The surface covered by this 78-residue minibinder consisted of a helix, neighbouring strands and a loop, with a largely nonpolar centre and charged residues around it. It belonged to NADH dehydrogenase [ubiquinone] 1 alpha subcomplex assembly factor 3 from Alphaproteobacteria. All structures and binding outcomes described here were predicted by a computer model, and none was measured.

Target sequence: MSLDITPQVPASRQIVRAYGDGGFNISGVQHEGSVFVFLEETRAWSGEITLDALEPVIHLINKPEILIIGCGSTFELPDEALRAALKAHGIALEWMDTAAACRTYNVLALEERSVAAALVAVV

Starting binder sequence: MSKKEIAKELAKKEANDIFEKHIAPDIDGDYELEVDIDDNGVATINFKTKDKGDFRPMLSLLKLLFELDFERFLKALQ

Computed backbone of the complex, before any changes:
Amino acid sequence: MSLDITPQVPASRQIVRAYGDGGFNISGVQHEGSVFVFLEETRAWSGEITLDALEPVIHLINKPEILIIGCGSTFELPDEALRAALKAHGIALEWMDTAAACRTYNVLALEERSVAAALVAVV
Amino acid sequence: MSKKEIAKELAKKEANDIFEKHIAPDIDGDYELEVDIDDNGVATINFKTKDKGDFRPMLSLLKLLFELDFERFLKALQ
Repeated sequence: MSLDITPQVPASRQIVRAYGDGGFNISGVQHEGSVFVFLEETRAWSGEITLDALEPVIHLINKPEILIIGCGSTFELPDEALRAALKAHGIALEWMDTAAACRTYNVLALEERSVAAALVAVV
Repeated sequence: MSKKEIAKELAKKEANDIFEKHIAPDIDGDYELEVDIDDNGVATINFKTKDKGDFRPMLSLLKLLFELDFERFLKALQ
């Protein structure tokens, strides 16, 4: 008898499969524009990286411990005031370009970590 | 071992496991990885490779996870 002990994640787990052309393929669903990717759902986002625009993440009943921000095509220095405000809400901010953010979010989601991503769409 | 030392060892094991599962397969050729964390919960990741890829985002993630796991393990042991 052979036991197949393959780690499993819920079928609803949101995984970034592709990015570019102004959108994302998240677990087989095509999304246009910038998105919040939560472990179990994906929501539209303006792409504006401000505390006001990030309120949907902050007000989640199950807030993430880690927020990955994919800031677009190239790395830009993070807004330290934003980082401090998120930290005050118990959220550790990781800031990188969108391509890196997609890969980073996927690792955390597959490790079943408390994570969300805010991904600015790229071409 | 003290509770801090136990927490450090548990977090180190987890950090190495994450690296081997998610980062190491993308490295072309040999590499050296050393992870350490001090009593204040500040991690240091020393990574060397001839691969010209940019591993900085994944190493930053590894550092964050290492520090979070240390805090979590230490709290659970108290």

Two binder helices faced the target. On the first, Glu14, Lys21 and His22 addressed the region around target Val107, Glu111 and Arg113. On the second, Pro57, Met58, Leu61, Leu64, Leu65 and Leu68 lay across the nonpolar centre, while Ser60, Asp69 and Arg72 made polar contacts. Each design was compared with its parent sequence, the best one available at that point.

## Design 1: Ile18Glu/Arg56Phe

Ile18Glu/Arg56Phe was predicted to impair binding severely. In the parent sequence, Ile18 on the first helix only grazed target Glu111 and Arg113, and Arg56 on the second had no stable partner. The variant could not be placed reliably on the target. A new carboxylate near Glu111 may have been repelled, but the effects of the two replacements could not be separated.

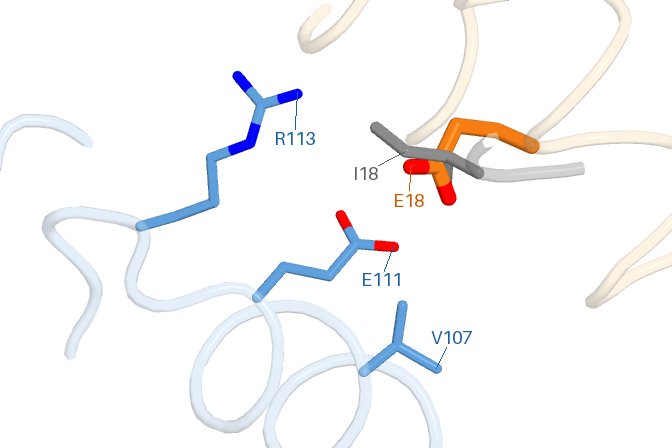
Ile18Glu is shown with the old side chain in gray, the new one in orange, and target Val107, Glu111 and Arg113 in blue. These views use one predicted model apiece and draw its polar contacts as dashes; some don't hold up in repeat predictions, and the text doesn't count them.

## Design 2: Leu68Ala

With Leu68Ala, predicted affinity fell. Leu68, on the second helix, had rested against target Ile66. The variant's binding geometry was uncertain, but a methyl group was probably too short to preserve this hydrophobic contact.

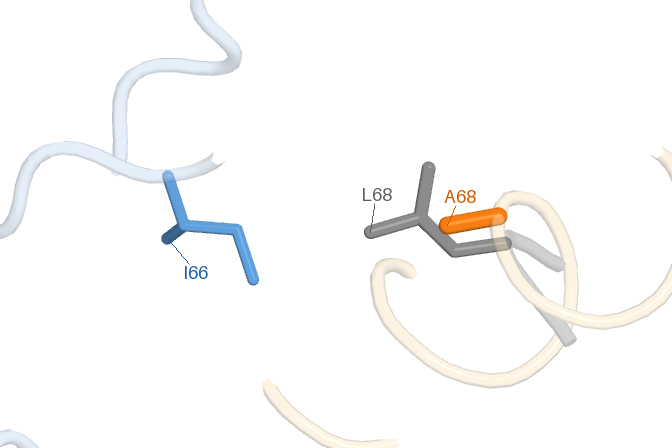
Leu68Ala is shown beside target Ile66.

## Design 3: Pro57Leu

Pro57Leu left predicted affinity essentially unchanged and was not retained. Proline had touched target Ala100, and leucine reached Met96 as well. Elsewhere, binder Met58 and Leu64 lost contact with target Val107 and Ala92, respectively, and binder Ser60 lost its hydrogen bond to target Glu94. The gain and losses may have cancelled.

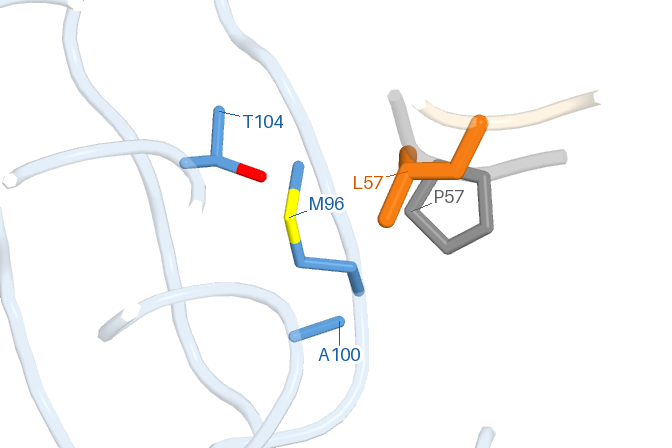
Pro57Leu is drawn with target Met96, Ala100 and Thr104.

## Design 4: Ile18Glu/Leu68Ala

When Ile18Glu/Leu68Ala was introduced, the modelled interface deteriorated sharply, and no dependable structure emerged. The loss exceeded that from Leu68Ala alone, suggesting that glutamate at position 18 carried its own penalty, perhaps through its proximity to target Glu111.

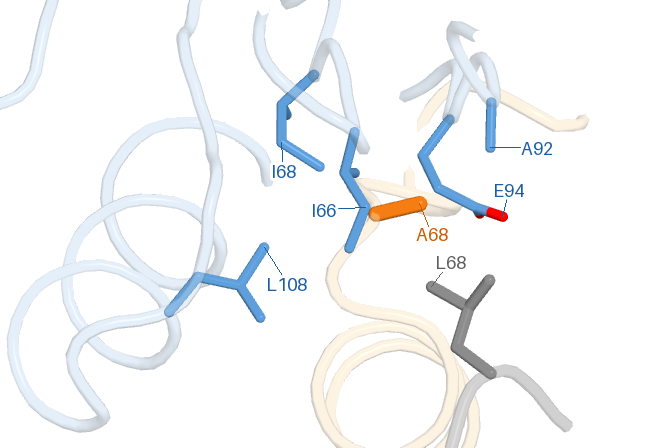
Leu68Ala is overlaid on the parent's pose, with target Ile66, Ala92, Glu94 and Leu108.

## Design 5: Pro57Met/Leu61Thr

Pro57Met/Leu61Thr produced a steep fall in predicted affinity. Pro57 had met target Ala100, while Leu61 lay centrally against target Thr104 and Leu108. The new contacts could not be assigned. Since position 57 had tolerated leucine, a threonine hydroxyl in the nonpolar centre was the likelier cause, although neither replacement was tested alone.

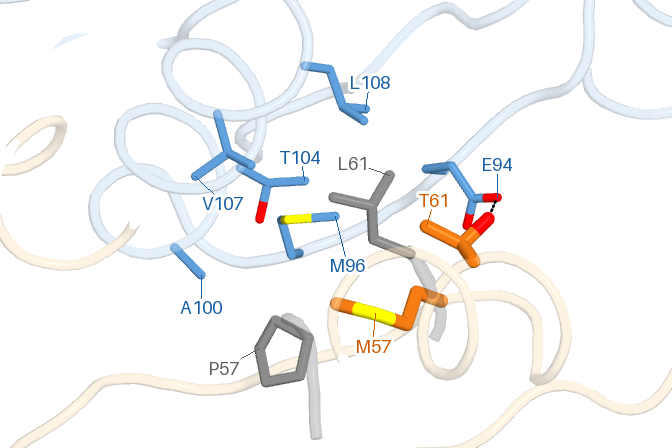
Pro57Met/Leu61Thr appears with target Met96, Ala100, Thr104 and Leu108.

## Design 6: Arg56Leu

Arg56Leu made no appreciable difference to predicted binding, and the parent sequence was kept. Neither side chain engaged the target consistently, so the positive charge at this position appeared dispensable.

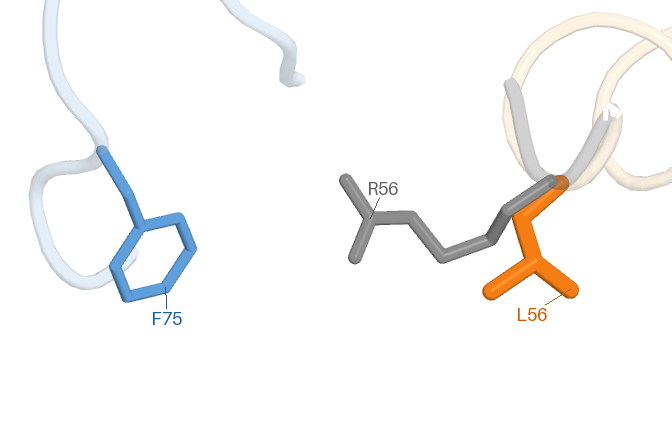
Arg56Leu is shown with target Phe75.

## Design 7: Leu10Lys/Glu14Asp

After Leu10Lys/Glu14Asp, predicted affinity stayed level, and the pair was not adopted. Position 10 on the first helix had no lasting target contact in either form. Glu14 had formed a salt bridge with target Arg113 while lying near the like-charged Glu111. The shorter aspartate did neither, so the lost attraction may have been offset by relief from repulsion.

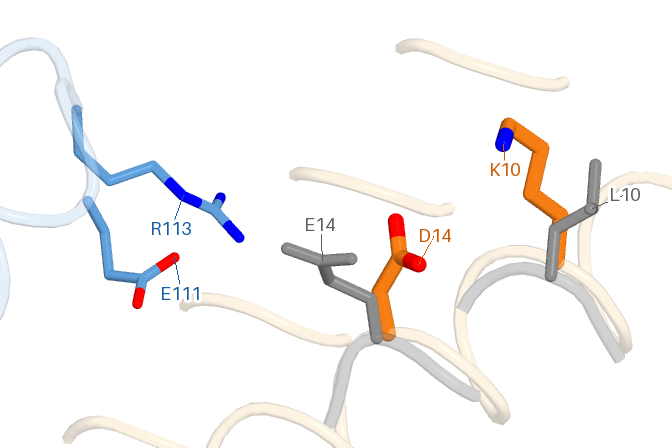
Leu10Lys/Glu14Asp is drawn with target Glu111 and Arg113.

## Design 8: Leu65Tyr

Leu65Tyr was predicted to impair binding. Leu65, on the second helix, had nestled against target Leu108 and Arg113, whose long side chain offers nonpolar surface below its charged tip. The variant had no well-defined placement, but the larger, rigid phenol ring plausibly fitted this space poorly.

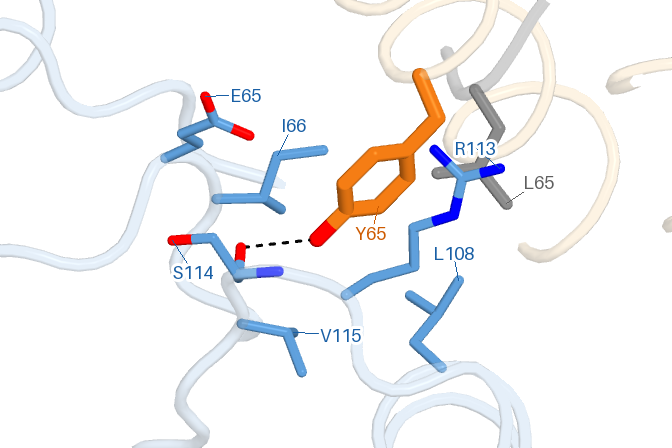
Leu65Tyr is shown among target Ile66, Leu108, Arg113 and Val115.

## Design 9: Leu65Ser

With Leu65Ser, the modelled interface deteriorated greatly. Although the bound arrangement was uncertain, a small polar serine would be unlikely to cover target Leu108 and Arg113 as leucine had. Together with the tyrosine result, this suggested a need for a medium-sized aliphatic side chain.

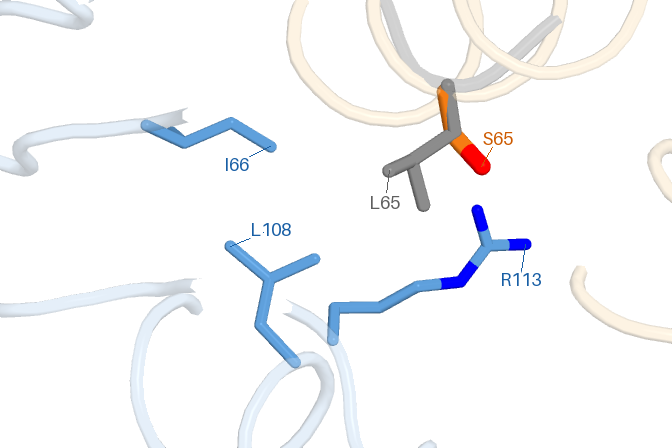
Leu65Ser is superimposed on the parent's pose, beside target Ile66, Leu108 and Arg113.

## Design 10: Arg56Ile/Asp69Glu

Arg56Ile/Asp69Glu lowered predicted affinity. Arg56 had lacked a regular partner, whereas Asp69 had formed a salt bridge with target Arg113. The variant gave no trustworthy geometry. Because leucine was tolerated at position 56, the extra methylene of glutamate may have misplaced the charge at 69, though an effect of isoleucine could not be excluded.

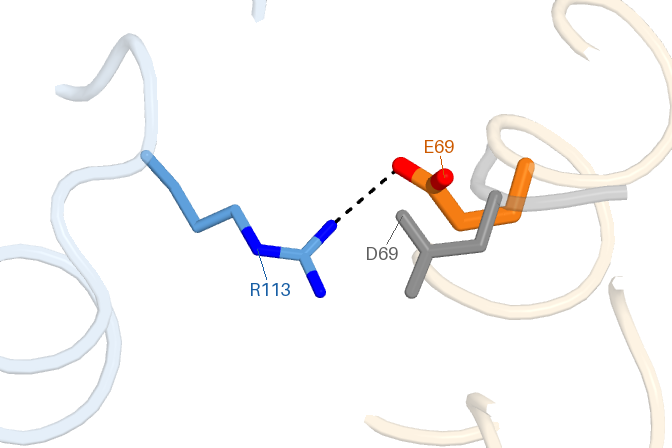
Asp69Glu is shown next to target Arg113.

## Design 11: Leu61Val

With Leu61Val, predicted affinity rose markedly, and this design became the parent sequence. Valine kept the contacts with target Thr104 and Leu108 and also touched Glu94. Elsewhere, binder Ile18 settled against target Glu111, binder His22 reached target Leu110, and binder Pro57 reached target Met96. A shorter side chain that remained nonpolar may have let both helices seat more closely. Threonine, tried in design 5, has a similar shape but bears a hydroxyl that is costly to bury.

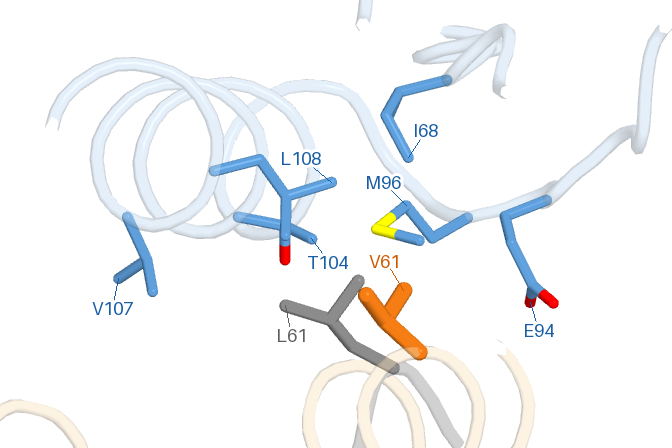
Leu61Val is drawn with target Glu94, Met96, Thr104 and Leu108.

## Design 12: Val61Arg

Val61Arg was predicted to impair binding drastically, so valine stayed. No reliable complex was obtained. The space that valine had occupied against target Glu94, Thr104 and Leu108 probably could not accommodate a long, charged side chain, even with an acidic residue nearby.

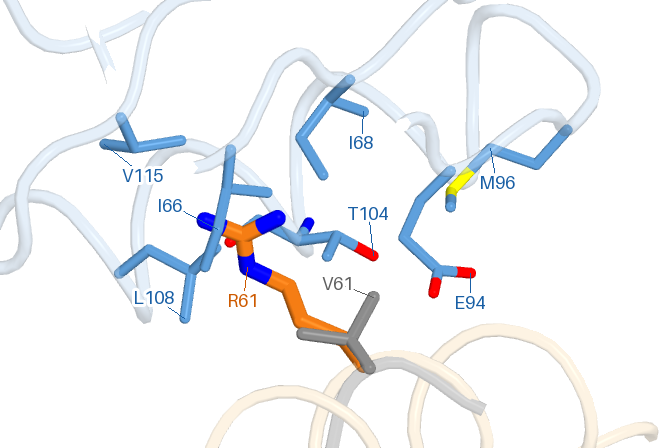
Val61Arg is laid onto the parent's pose, among target Glu94, Met96, Thr104 and Leu108.

## Design 13: Asp17Arg

Asp17Arg was predicted to improve binding and was carried forward. Asp17, on the first helix, had made no persistent contact, whereas arginine formed a salt bridge with target Glu111. Its length and positive charge suited this acidic edge, apparently outweighing the loss of contact between binder Ile18 and the same glutamate.

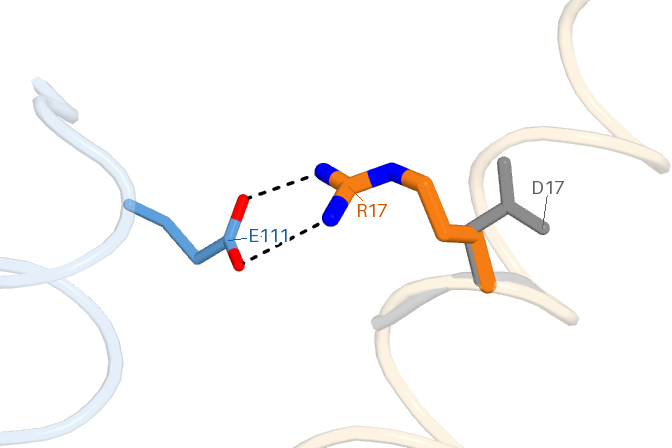
Asp17Arg is shown beside target Glu111.

## Design 14: Arg72Lys

Arg72Lys left the modelled interface about as favorable as before, and arginine was kept. From this position on the second helix, both residues formed a salt bridge with target Glu65 and lay near the positive target Arg113. Preserving the charge seemed to preserve the balance of attraction and repulsion.

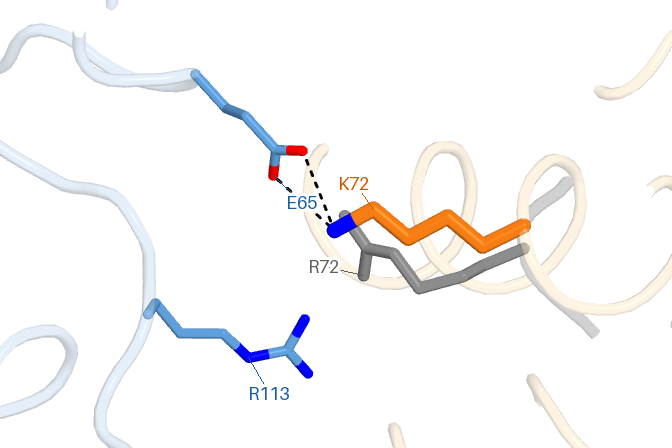
Arg72Lys appears with target Glu65 and Arg113.

## Design 15: Leu68Phe

With Leu68Phe, predicted affinity held steady, and the parent sequence stood. Phenylalanine covered target Ile66 as leucine had, and a backbone hydrogen bond appeared between binder His22 and target Arg103 without evident benefit. Set beside the alanine result, this suggested that sufficient hydrophobic bulk mattered more here than exact shape.

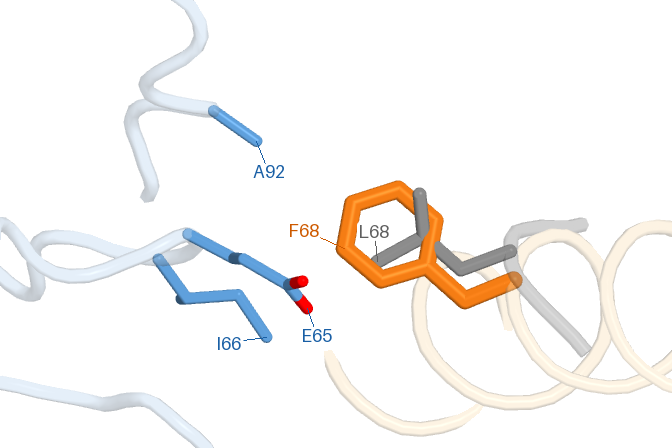
Leu68Phe is drawn with target Glu65, Ile66 and Ala92.

## Design 16: Ile23Tyr/Phe66Leu

Ile23Tyr/Phe66Leu improved the modelled interface, and both replacements entered the parent sequence. Ile23, on the first helix, had not engaged the target consistently, but tyrosine lay against target Val107. Position 66, on the second helix, had no stable contact before or after. Binder Ile18 regained target Glu111, while binder Met58 lost target Thor104 and Val107, and binder Val61 lost target Glu94. The aromatic ring's reach offered the simplest explanation, but Leu66 might have helped by altering the binder's own packing, and neither was tested alone.

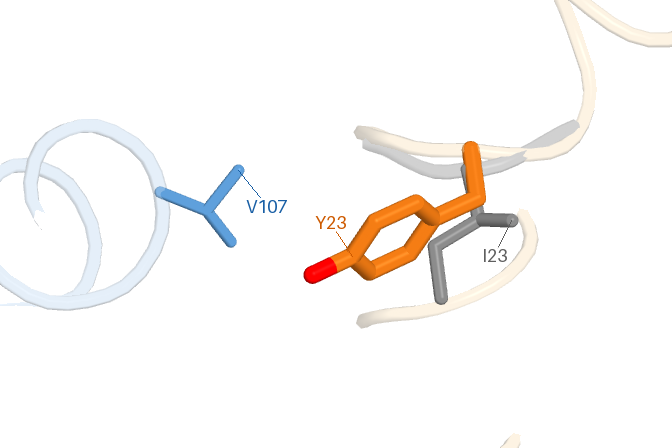
Ile23Tyr is shown with target Val107.

## Design 17: Asp69Tyr

After Asp69Tyr, predicted affinity fell steeply, and aspartate was retained. Tyrosine lay against target Arg113 and hydrogen-bonded to it, but the salt bridge was gone. Binder Leu65 also lost contact with that arginine, and binder Arg17 came near its like charge. Binder Arg72 gained a salt bridge to target Glu65, and binder Glu14 no longer lay close to target Glu111, yet these changes did not compensate. A neutral ring appeared to be a poor substitute for a compact carboxylate.

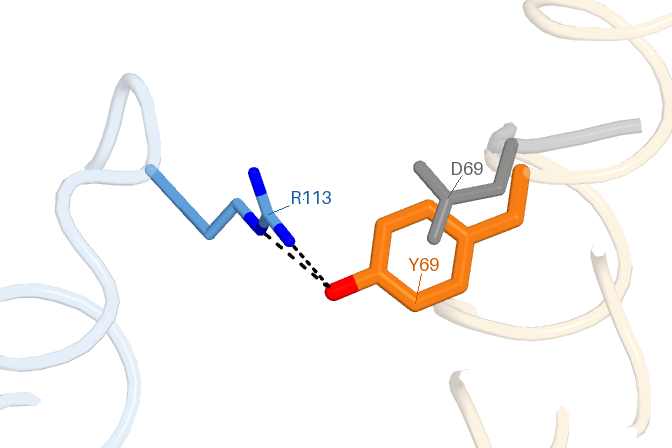
Asp69Tyr is shown beside target Arg113.

## The resulting binder

Design 16 was the best overall. It carried Asp17Arg/Ile23Tyr/Leu61Val/Phe66Leu, and its predicted binding was far better than that of the starting sequence.

Final binder sequence: MSKKEIAKELAKKEANRIFEKHYAPDIDGDYELEVDIDDNGVATINFKTKDKGDFRPMLSVLKLLLELDFERFLKALQ

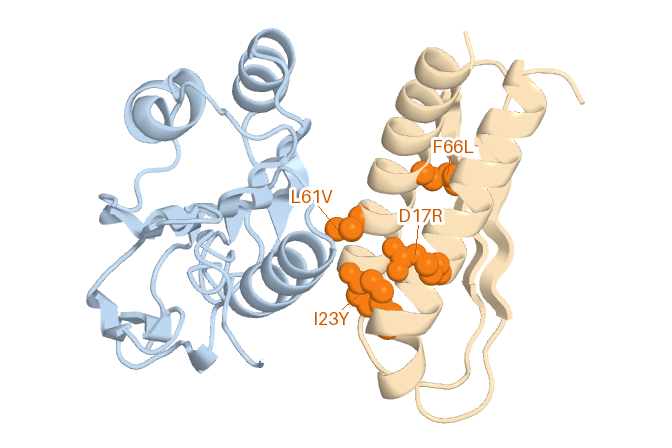
The whole final complex is shown with the target in pale blue, the binder in pale orange, and side chains that differ from the start as orange spheres.

The predictions favored a carefully sized hydrophobic face on the binder's second helix. Position 61 did best with a small, nonpolar valine against target Thr104 and Leu108, and position 65 with leucine against target Leu108 and Arg113. Position 68 accepted leucine or phenylalanine over target Ile66. Binder Pro57, which could also be leucine, and the untested Leu64 completed this face, beside a hydrogen bond from Ser60 to target Glu94.

Around that centre, the predictions favored complementary charges: binder Asp69 opposite target Arg113, and binder Arg17 alongside Lys21 and His22 opposite target Glu111. The final model also paired binder Asp26 with target Arg103 and placed binder Tyr23, favored in combination with Leu66, on target Val107. Binder positions 10, 14, 56 and 72 each tolerated a replacement.

The predictions argued against arginine at 61, serine or tyrosine at 65, alanine at 68 and tyrosine at 69. Paired replacements also cast doubt on glutamate at 18 and, less directly, on threonine at 61 and glutamate at 69. Overall, they favored nonpolar side chains that filled the centre without crowding it, bordered by charges opposite to those of the target.